# Substitutions in a Minibinder for a Knr4/Smi1-like Domain

The target was a Knr4/Smi1-like domain-containing protein from Moraxella, and the sequence used may be one domain of it.

Target sequence: MKQLKILDDNGQTDIQLIRDFEEEYNITLPTPYVELISRHNGLRLYNNRFEFVDIEGTIDSTEIYFLIFGDAWYDKIVDYQWSGDPYEHENIIPFGINALGDRICFDYRQDLSSNNPPVCLVDCEDTFTDEHGQEKMVIFPVANSFDEFLDMLYEESE

The binder was a minibinder of 69 residues.

Starting design: RKKRRMTAEVTLEDPDGQVLGLSRAPPDAEVEQDGNTLTVTVNSAFKTRVTVMYEDSDGKKHQLRVRID

Predicted complex (target, then binder):
Amino acid sequence: MKQLKILDDNGQTDIQLIRDFEEEYNITLPTPYVELISRHNGLRLYNNRFEFVDIEGTIDSTEIYFLIFGDAWYDKIVDYQWSGDPYEHENIIPFGINALGDRICFDYRQDLSSNNPPVCLVDCEDTFTDEHGQEKMVIFPVANSFDEFLDMLYEESE
Amino acid sequence: RKKRRMTAEVTLEDPDGQVLGLSRAPPDAEVEQDGNTLTVTVNSAFKTRVTVMYEDSDGKKHQLRVRID
């Protein structure tokens, strides 16, 4: 399976840090994600781009930088979790970030007990008004699973 | 859309600041330091931002976000 071209990482991840994260947020992270990040903490890829459909219905693209477990001084996964503000969504777990600050997330909204949630992109700037009149951050569906997300990653062509 | 070479210059506020590398950048991004002036270069079809890591004279580490267009 020729999917990932690794540019850099921060080495291996202590599996206990991943398990502690799952316990703190009451979730089960996808097995392929755990296996990947266990070997490549803070993963950076050459093929890091993916497409999504924007609010206008137009195909757009962005990139992922994987967030980091442990005592990193930058891009720490725990620092990028939501703070509980009213515009934030529950049961959405950031695992990556793009250059603009949008978060790439596991979307547990349909099933908190899932071990294979969809992947979504949460916009750092735009909001919409929900059915209750509450402003919420815009969410774009990206993939139906983490494996599907990895399969869609591509390298910017010449 | 074809890749284009794009360059930005930024000056560190700390004249003794030292570049450590890039934390969020396109794969072919480069950073060069001349004194406290940083030159960041990317080849991309898209406007982007690059995050430069540097250490100040007090030994504290920082991220600096640089817009490239």

The starting design laid loops and strands across a target surface built mostly from loops. At one edge, K3 reached the target's E156, S157 and E158, while S44 and the backbone of A45 hydrogen-bonded to E156. F46 lay against the target's R49 and E156. In the middle, R24 formed a salt bridge with the target's D75 and touched Y65 and I97, flanked by backbone hydrogen bonds from S23 to R44 and from A25 to Y65. P27 met the target's Y46. On the neighboring strands, M53, K61 and Q63 covered the target's W73, with M53 and Q63 also on Y74, while R49 and R65 met the loop at A99 and L100.

Structures and rankings alike came from computation; nothing here was measured. Each trial was compared with the incumbent, the best design so far.

## 1. R to F at position 24

This substitution put an aromatic ring in place of a charged side chain on strand 2. It ranked far worse, and the incumbent stayed. R24 had paired with the target's D75 while lying against Y65 and I97. With F24, the prediction no longer settled on a way for the two proteins to sit together. The likely reason is charge: phenylalanine cannot answer the aspartate.

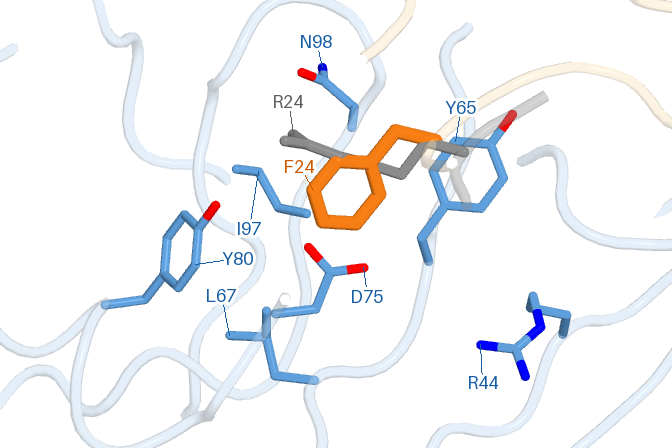
Close-up of R24F, with the old side chain in gray, the new one in orange and the target's residues, including Y65, D75 and I97, in blue. In every panel, a dashed line is a polar contact in that particular model; a bond that most other predictions lack is treated as absent in the text.

## 2. M to K at position 6

Here a greasy side chain on strand 1 became a positively charged one. The variant ranked better and became the incumbent, so K6 was carried forward. Neither M6 nor K6 held a steady contact with the target. The one new contact lay elsewhere, where R24 gained a hydrogen bond to the backbone of the target's N98. That may have helped, but the contacts do not establish why a change at position 6 should matter.

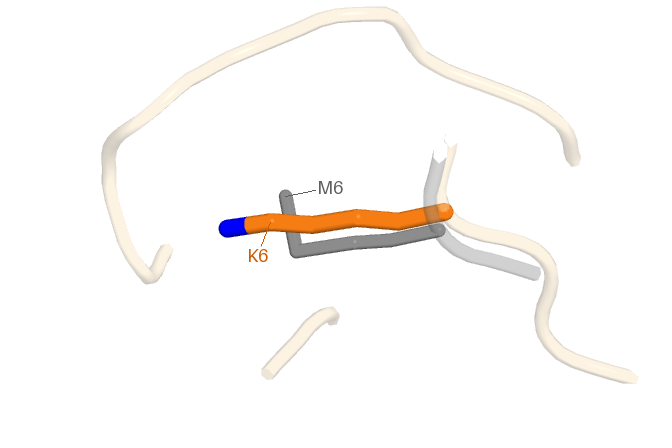
Close-up of M6K, where no target residue is close enough to be drawn.

## 3. M to F at position 53

On strand 5, a flexible side chain gave way to a rigid ring. The result ranked far worse, leaving the incumbent in place. Both M53 and F53 lay against the target's W73 and Y74, so the direct contact survived. The losses were next door: S23 gave up its backbone hydrogen bond to the target's R44 and its contact with Y74, and R24 lost its bond to the backbone of N98. Perhaps the stiffer ring fitted less easily and disturbed its neighbors.

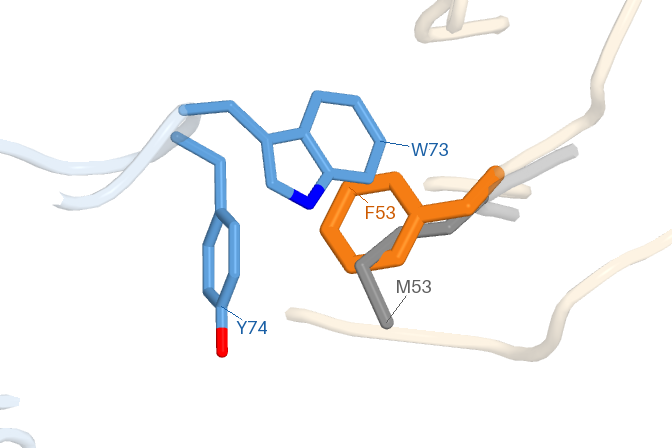
Close-up of M53F beside the target's W73 and Y74.

## 4. P to A at position 27

This loop substitution trimmed the side chain to a single methyl group. It ranked worse than the incumbent and was dropped. P27 had rested on the target's Y46; A27 still did, and touched L7 as well. Counting neighbors therefore does not explain the drop. Alanine does offer less nonpolar surface than proline, which may have weakened the modelled contact.

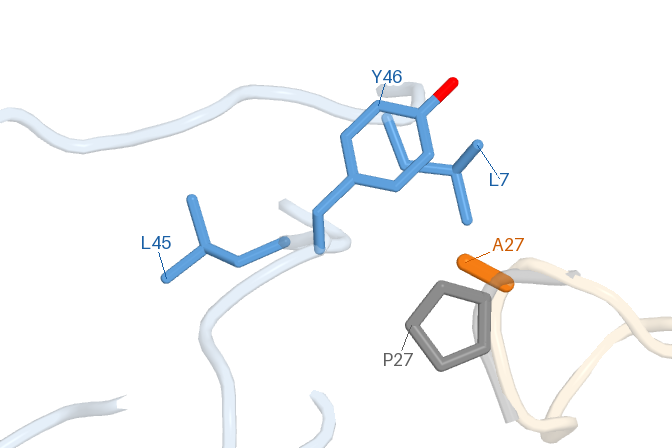
Close-up of P27A near the target's L7, L45 and Y46.

## 5. R to E at position 65

A positive charge on strand 6 was exchanged for a negative one. The variant ranked better and became the incumbent, so E65 joined K6. Yet the contacts pointed the other way. R65 had hydrogen-bonded through its side chain to the backbone of the target's A99, and E65 held nothing steadily. R24 also lost its hydrogen bond to the backbone of N98. The gain is unexplained by the visible interface, though it suggests that neither bond was essential.

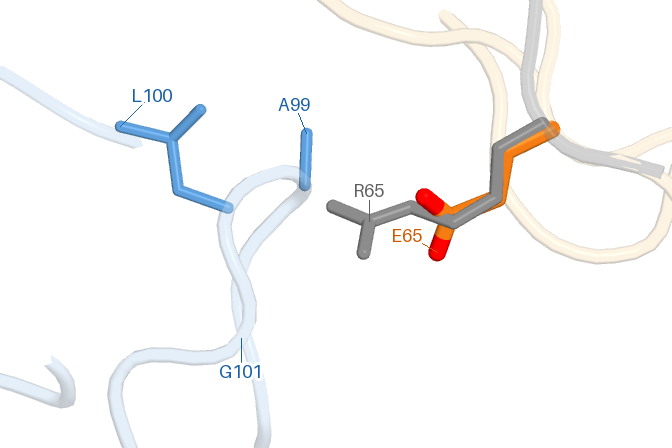
Close-up of R65E near the target's A99, L100 and G101.

## 6. S to Y at position 44

On strand 4, a small hydroxyl side chain was replaced by a large aromatic one that also carries a hydroxyl. This ranked far worse, and the incumbent was kept. S44 had hydrogen-bonded to the target's E156, whereas Y44 came with no dependable arrangement of the complex. Since both residues have a hydroxyl, the added bulk is the likelier problem.

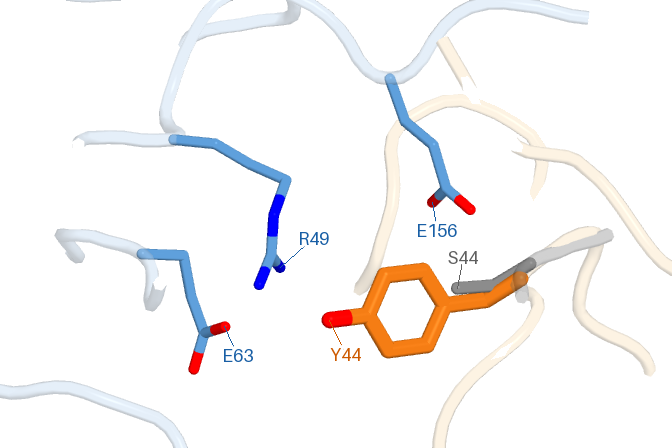
Close-up of S44Y, laid onto the earlier design's pose, near the target's R49, E63 and E156.

## 7. A to P at position 25

This substitution placed a proline in the loop following strand 2. It ranked far worse, so A25 stayed. The backbone at A25 had hydrogen-bonded to the target's Y65, a contact that did not depend on the alanine side chain. With P25, the predicted complex lost its definition. Proline restricts the backbone, which may have been costly where the backbone itself made the contact.

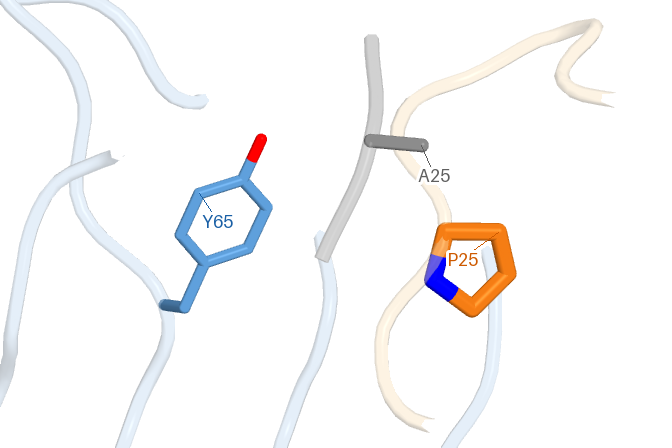
Close-up of A25P beside the target's Y65.

## 8. Q to K at position 63

A neutral polar side chain on strand 6 became a charged one. The variant ranked far worse and was set aside. Q63 had lain against the target's W73 and Y74; for K63, no trustworthy placement emerged. The added positive charge may have suited this spot poorly, although lysine is not barred from W73 in general, since the incumbent's K61 lay against the same ring.

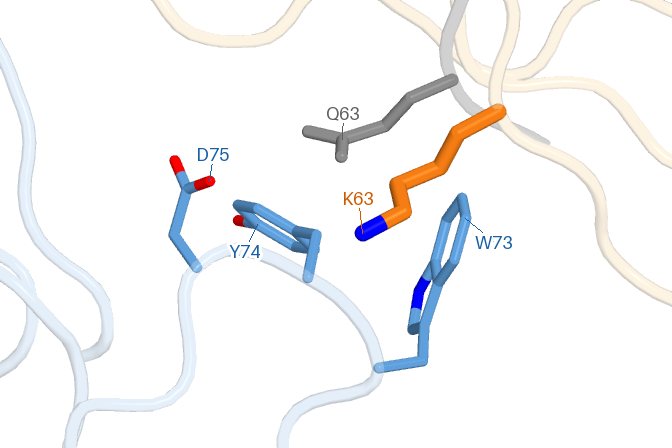
Close-up of Q63K near the target's W73, Y74 and D75.

## 9. F to W at position 46

In the loop after strand 4, one aromatic side chain was swapped for a larger one. The variant ranked worse, and F46 remained. F46 had touched both the target's R49 and E156. W46 kept E156, adding a hydrogen bond to it, but let go of R49. Elsewhere, the binder's own R49 picked up a contact with the target's A99. The larger ring may simply have fitted less well, new hydrogen bond notwithstanding.

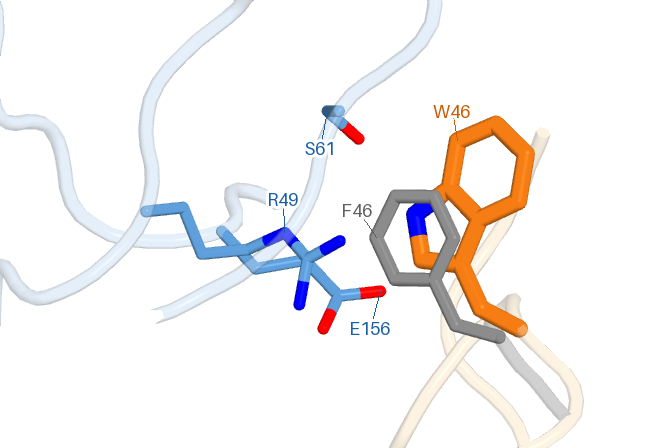
Close-up of F46W near the target's R49, S61 and E156.

## 10. R to Q at position 24

Position 24 was tested again, this time with a side chain that is polar but uncharged. It ranked far worse, and the incumbent kept R24. The arginine had contacted the target's Y65 and held its salt bridge to D75. Q24 left the complex without a reliable predicted pose. Polarity alone was apparently no substitute for the positive charge facing D75.

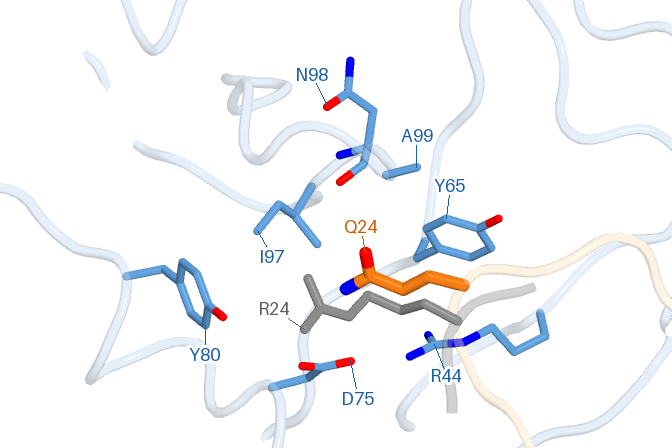
Close-up of R24Q, laid onto the earlier design's pose, near target residues including Y65, D75 and N98.

## 11. Q to L at position 63

This time the glutamine on strand 6 gave way to a nonpolar side chain of similar size. The variant ranked about the same as the incumbent, which therefore kept Q63. Both Q63 and L63 lay against the target's W73 and Y74. A neutral side chain of this size seems to be enough here, whether polar or greasy.

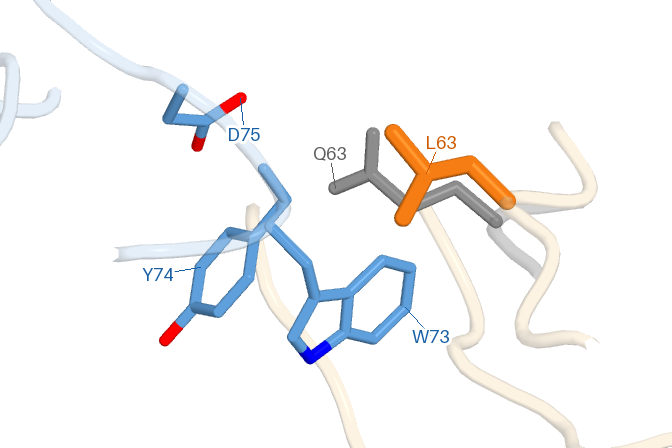
Close-up of Q63L near the target's W73, Y74 and D75.

## 12. F to T at position 46

Threonine replaced the aromatic ring with something much smaller and more polar. It ranked worse, so F46 stayed in the incumbent. The phenylalanine's contacts with the target's R49 and E156 both disappeared, and T46 formed no steady ones of its own. Lost size and nonpolar surface offer a plausible reason.

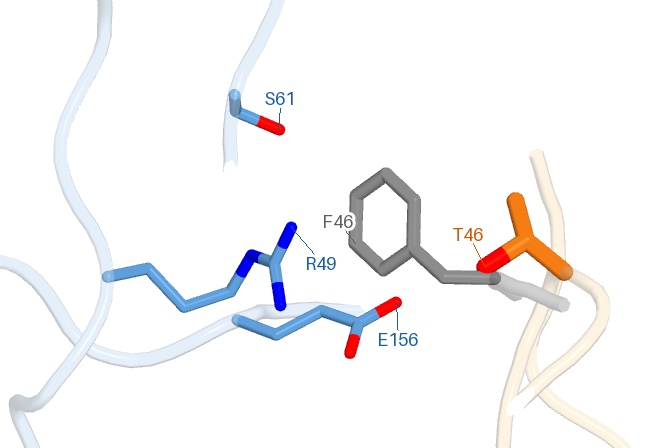
Close-up of F46T near the target's R49, S61 and E156.

## 13. S to T at position 44

At position 44, threonine kept the hydroxyl and added one methyl group. The variant ranked better and became the incumbent, carrying T44 alongside K6 and E65. The hydrogen bond to the target's E156 was present both before and after, so the listed contact does not account for the gain. The extra methyl may have filled space slightly better.

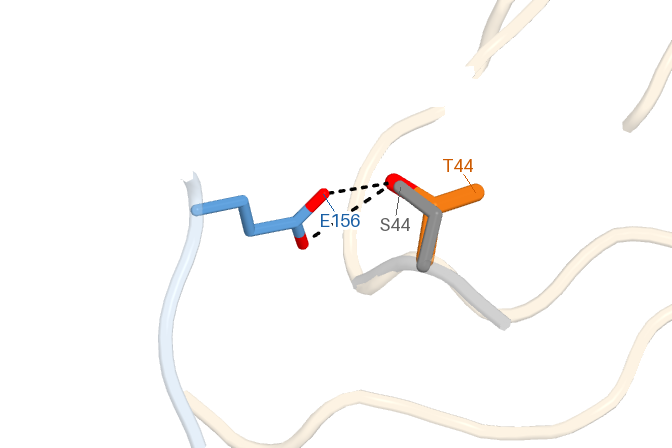
Close-up of S44T beside the target's E156.

## 14. R to L at position 24

Leucine offered a nonpolar, unbranched-by-charge alternative to the arginine on strand 2. The substitution ranked far worse, and R24 was retained. In the incumbent, R24 had touched the target's Y65 and D75 and formed its salt bridge with D75. L24 gave no consistent docking. As with any uncharged residue here, the lost pairing with D75 is the likely cause.

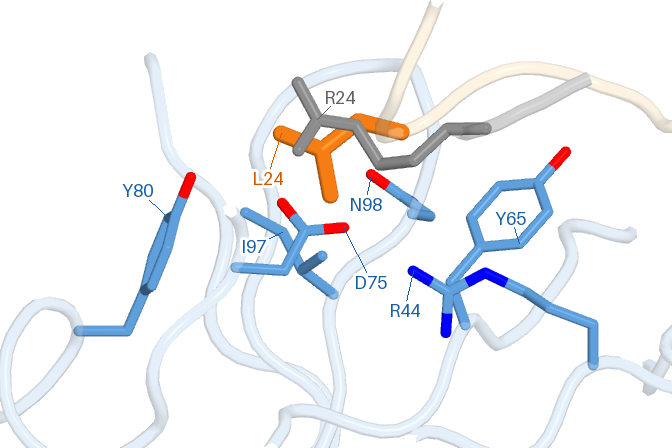
Close-up of R24L near target residues including Y65, D75 and I97.

## 15. F to L at position 46

Leucine kept position 46 nonpolar but removed the ring. It ranked far worse, and the incumbent held. This is puzzling, because L46 touched the same target residues as F46 had, R49 and E156. The contacts do not explain the size of the drop; the missing aromatic ring may matter in a way that they do not capture.

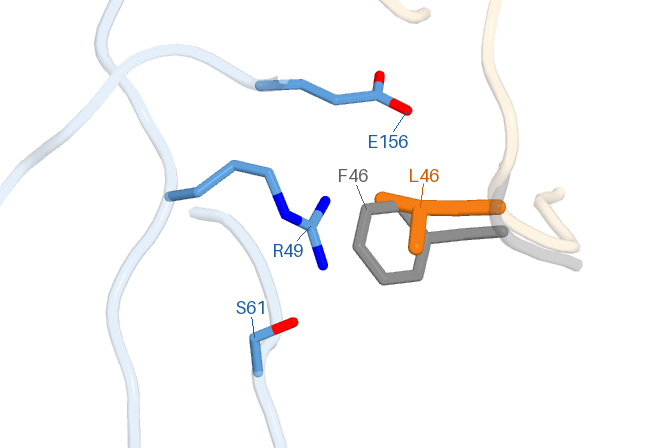
Close-up of F46L near the target's R49, S61 and E156.

## 16. K to I at position 3

In the loop near the binder's start, a long charged side chain became a shorter nonpolar one. The variant ranked about the same, so the incumbent kept K3. The lysine had hydrogen-bonded to the backbone of the target's E156 and lain against E156, S157 and E158. I3 lost the bond and E158 but still touched E156 and S157. Those remaining contacts may have been enough to offset the loss.

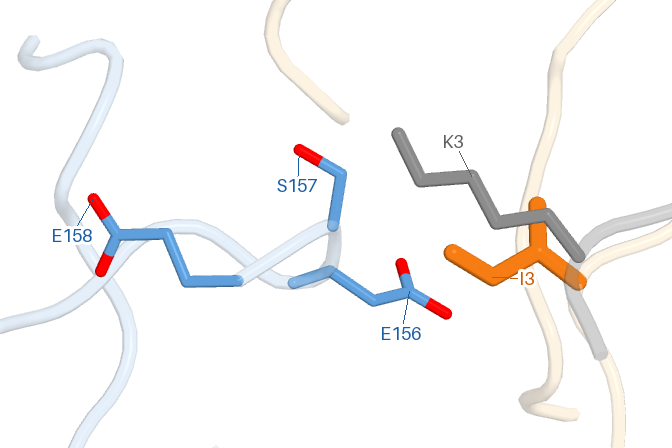
Close-up of K3I near the target's E156, S157 and E158.

## 17. T to L at position 48

On strand 5, a small polar side chain was replaced by a larger nonpolar one. This ranked far worse, and T48 stayed. Both residues only grazed the target's A99, so the direct contact says little. The wider picture says more: the whole pose shifted, and the binder's R49 lost its contact with the target's L100. Added bulk at this edge may have pushed the binder out of position.

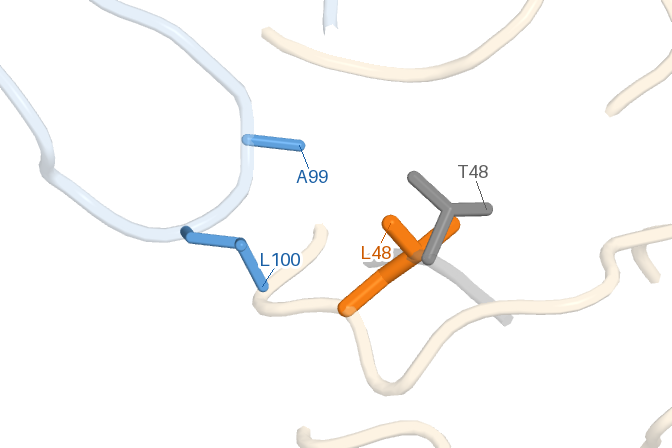
Close-up of T48L near the target's A99 and L100.

## 18. K to E at position 61

A lysine on strand 6 was exchanged for a shorter side chain of opposite charge. The variant ranked far worse and went no further. K61 had lain along the target's W73; with E61, the model offered no firm binding arrangement. Either the reversed charge or the shorter reach could be responsible, and this trial cannot separate them.

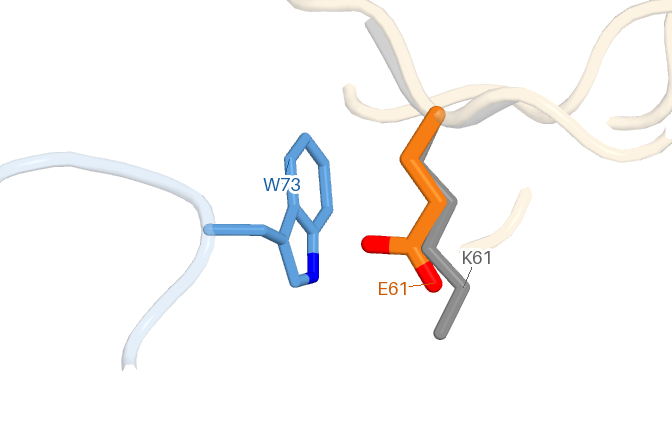
Close-up of K61E, laid onto the earlier design's pose, beside the target's W73.

## 19. R to E at position 49

The same kind of charge reversal was made on strand 5. It ranked far worse, and the incumbent kept R49. That arginine had rested against the target's L100, but E49 left the predicted placement unresolved. Glutamate is shorter as well as negative, so again length and charge remain entangled.

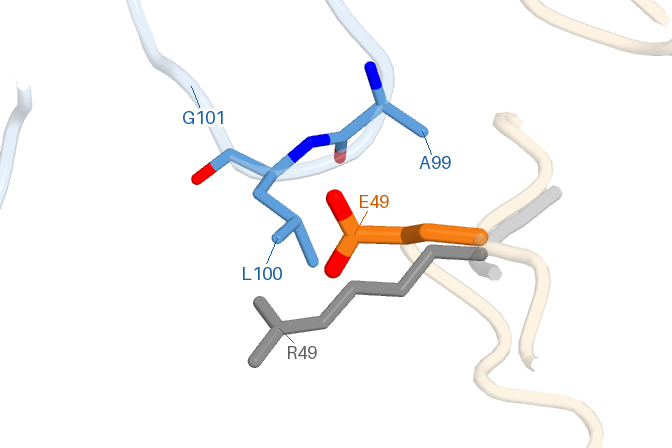
Close-up of R49E near the target's A99, L100 and G101.

## The best design

The overall best was the incumbent set in trial 13, which carried K6, E65 and T44. It ranked far better than the starting design, with a confidently predicted interface.

Final design: RKKRRKTAEVTLEDPDGQVLGLSRAPPDAEVEQDGNTLTVTVNTAFKTRVTVMYEDSDGKKHQLEVRID

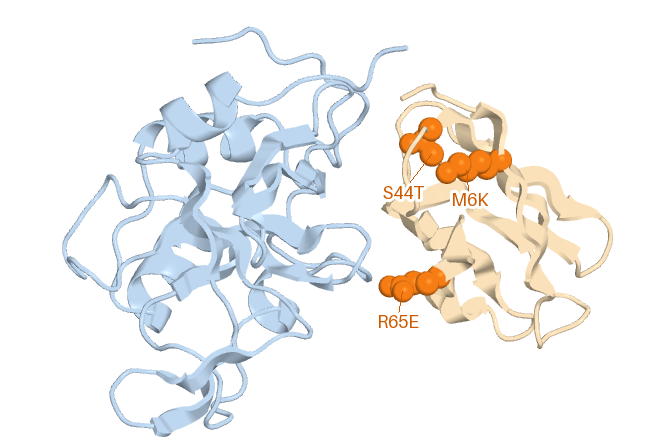
The whole final complex, with the target in pale blue, the binder in pale orange and the side chains that differ from the start as orange spheres.

Most of the original interface remained. R24 still paired with the target's D75, T44 hydrogen-bonded to E156, and Q63 now showed a hydrogen bond to D75 besides its contacts with W73 and Y74.

## What this target wants from a binder

The predictions favor a positive charge facing the target's D75. At position 24, phenylalanine, glutamine and leucine all ranked far worse than arginine; lysine was not tried. Next to it, they favor leaving the backbone at position 25 free of proline.

Against the target's W73 and Y74, they favor methionine over phenylalanine at 53, and a neutral side chain at 63, where glutamine and leucine ranked alike and lysine fell far behind. At 61, lysine was favored over glutamate.

Near the target's E156, position 44 favored a small side chain with a hydroxyl: threonine over serine, and both over tyrosine. Position 46 favored phenylalanine over every replacement tried, larger or smaller, for reasons the contacts only partly show. Position 3 was more forgiving, accepting lysine or isoleucine.

Proline was preferred to alanine against the target's Y46. By the loop at A99 and L100, the predictions favor arginine at 49 and threonine at 48, but glutamate rather than arginine at 65. A charge reversal should therefore be judged position by position. The gains at 6 and 65 came without steady target contacts from the new residues, a reminder that a contact list does not explain every ranking.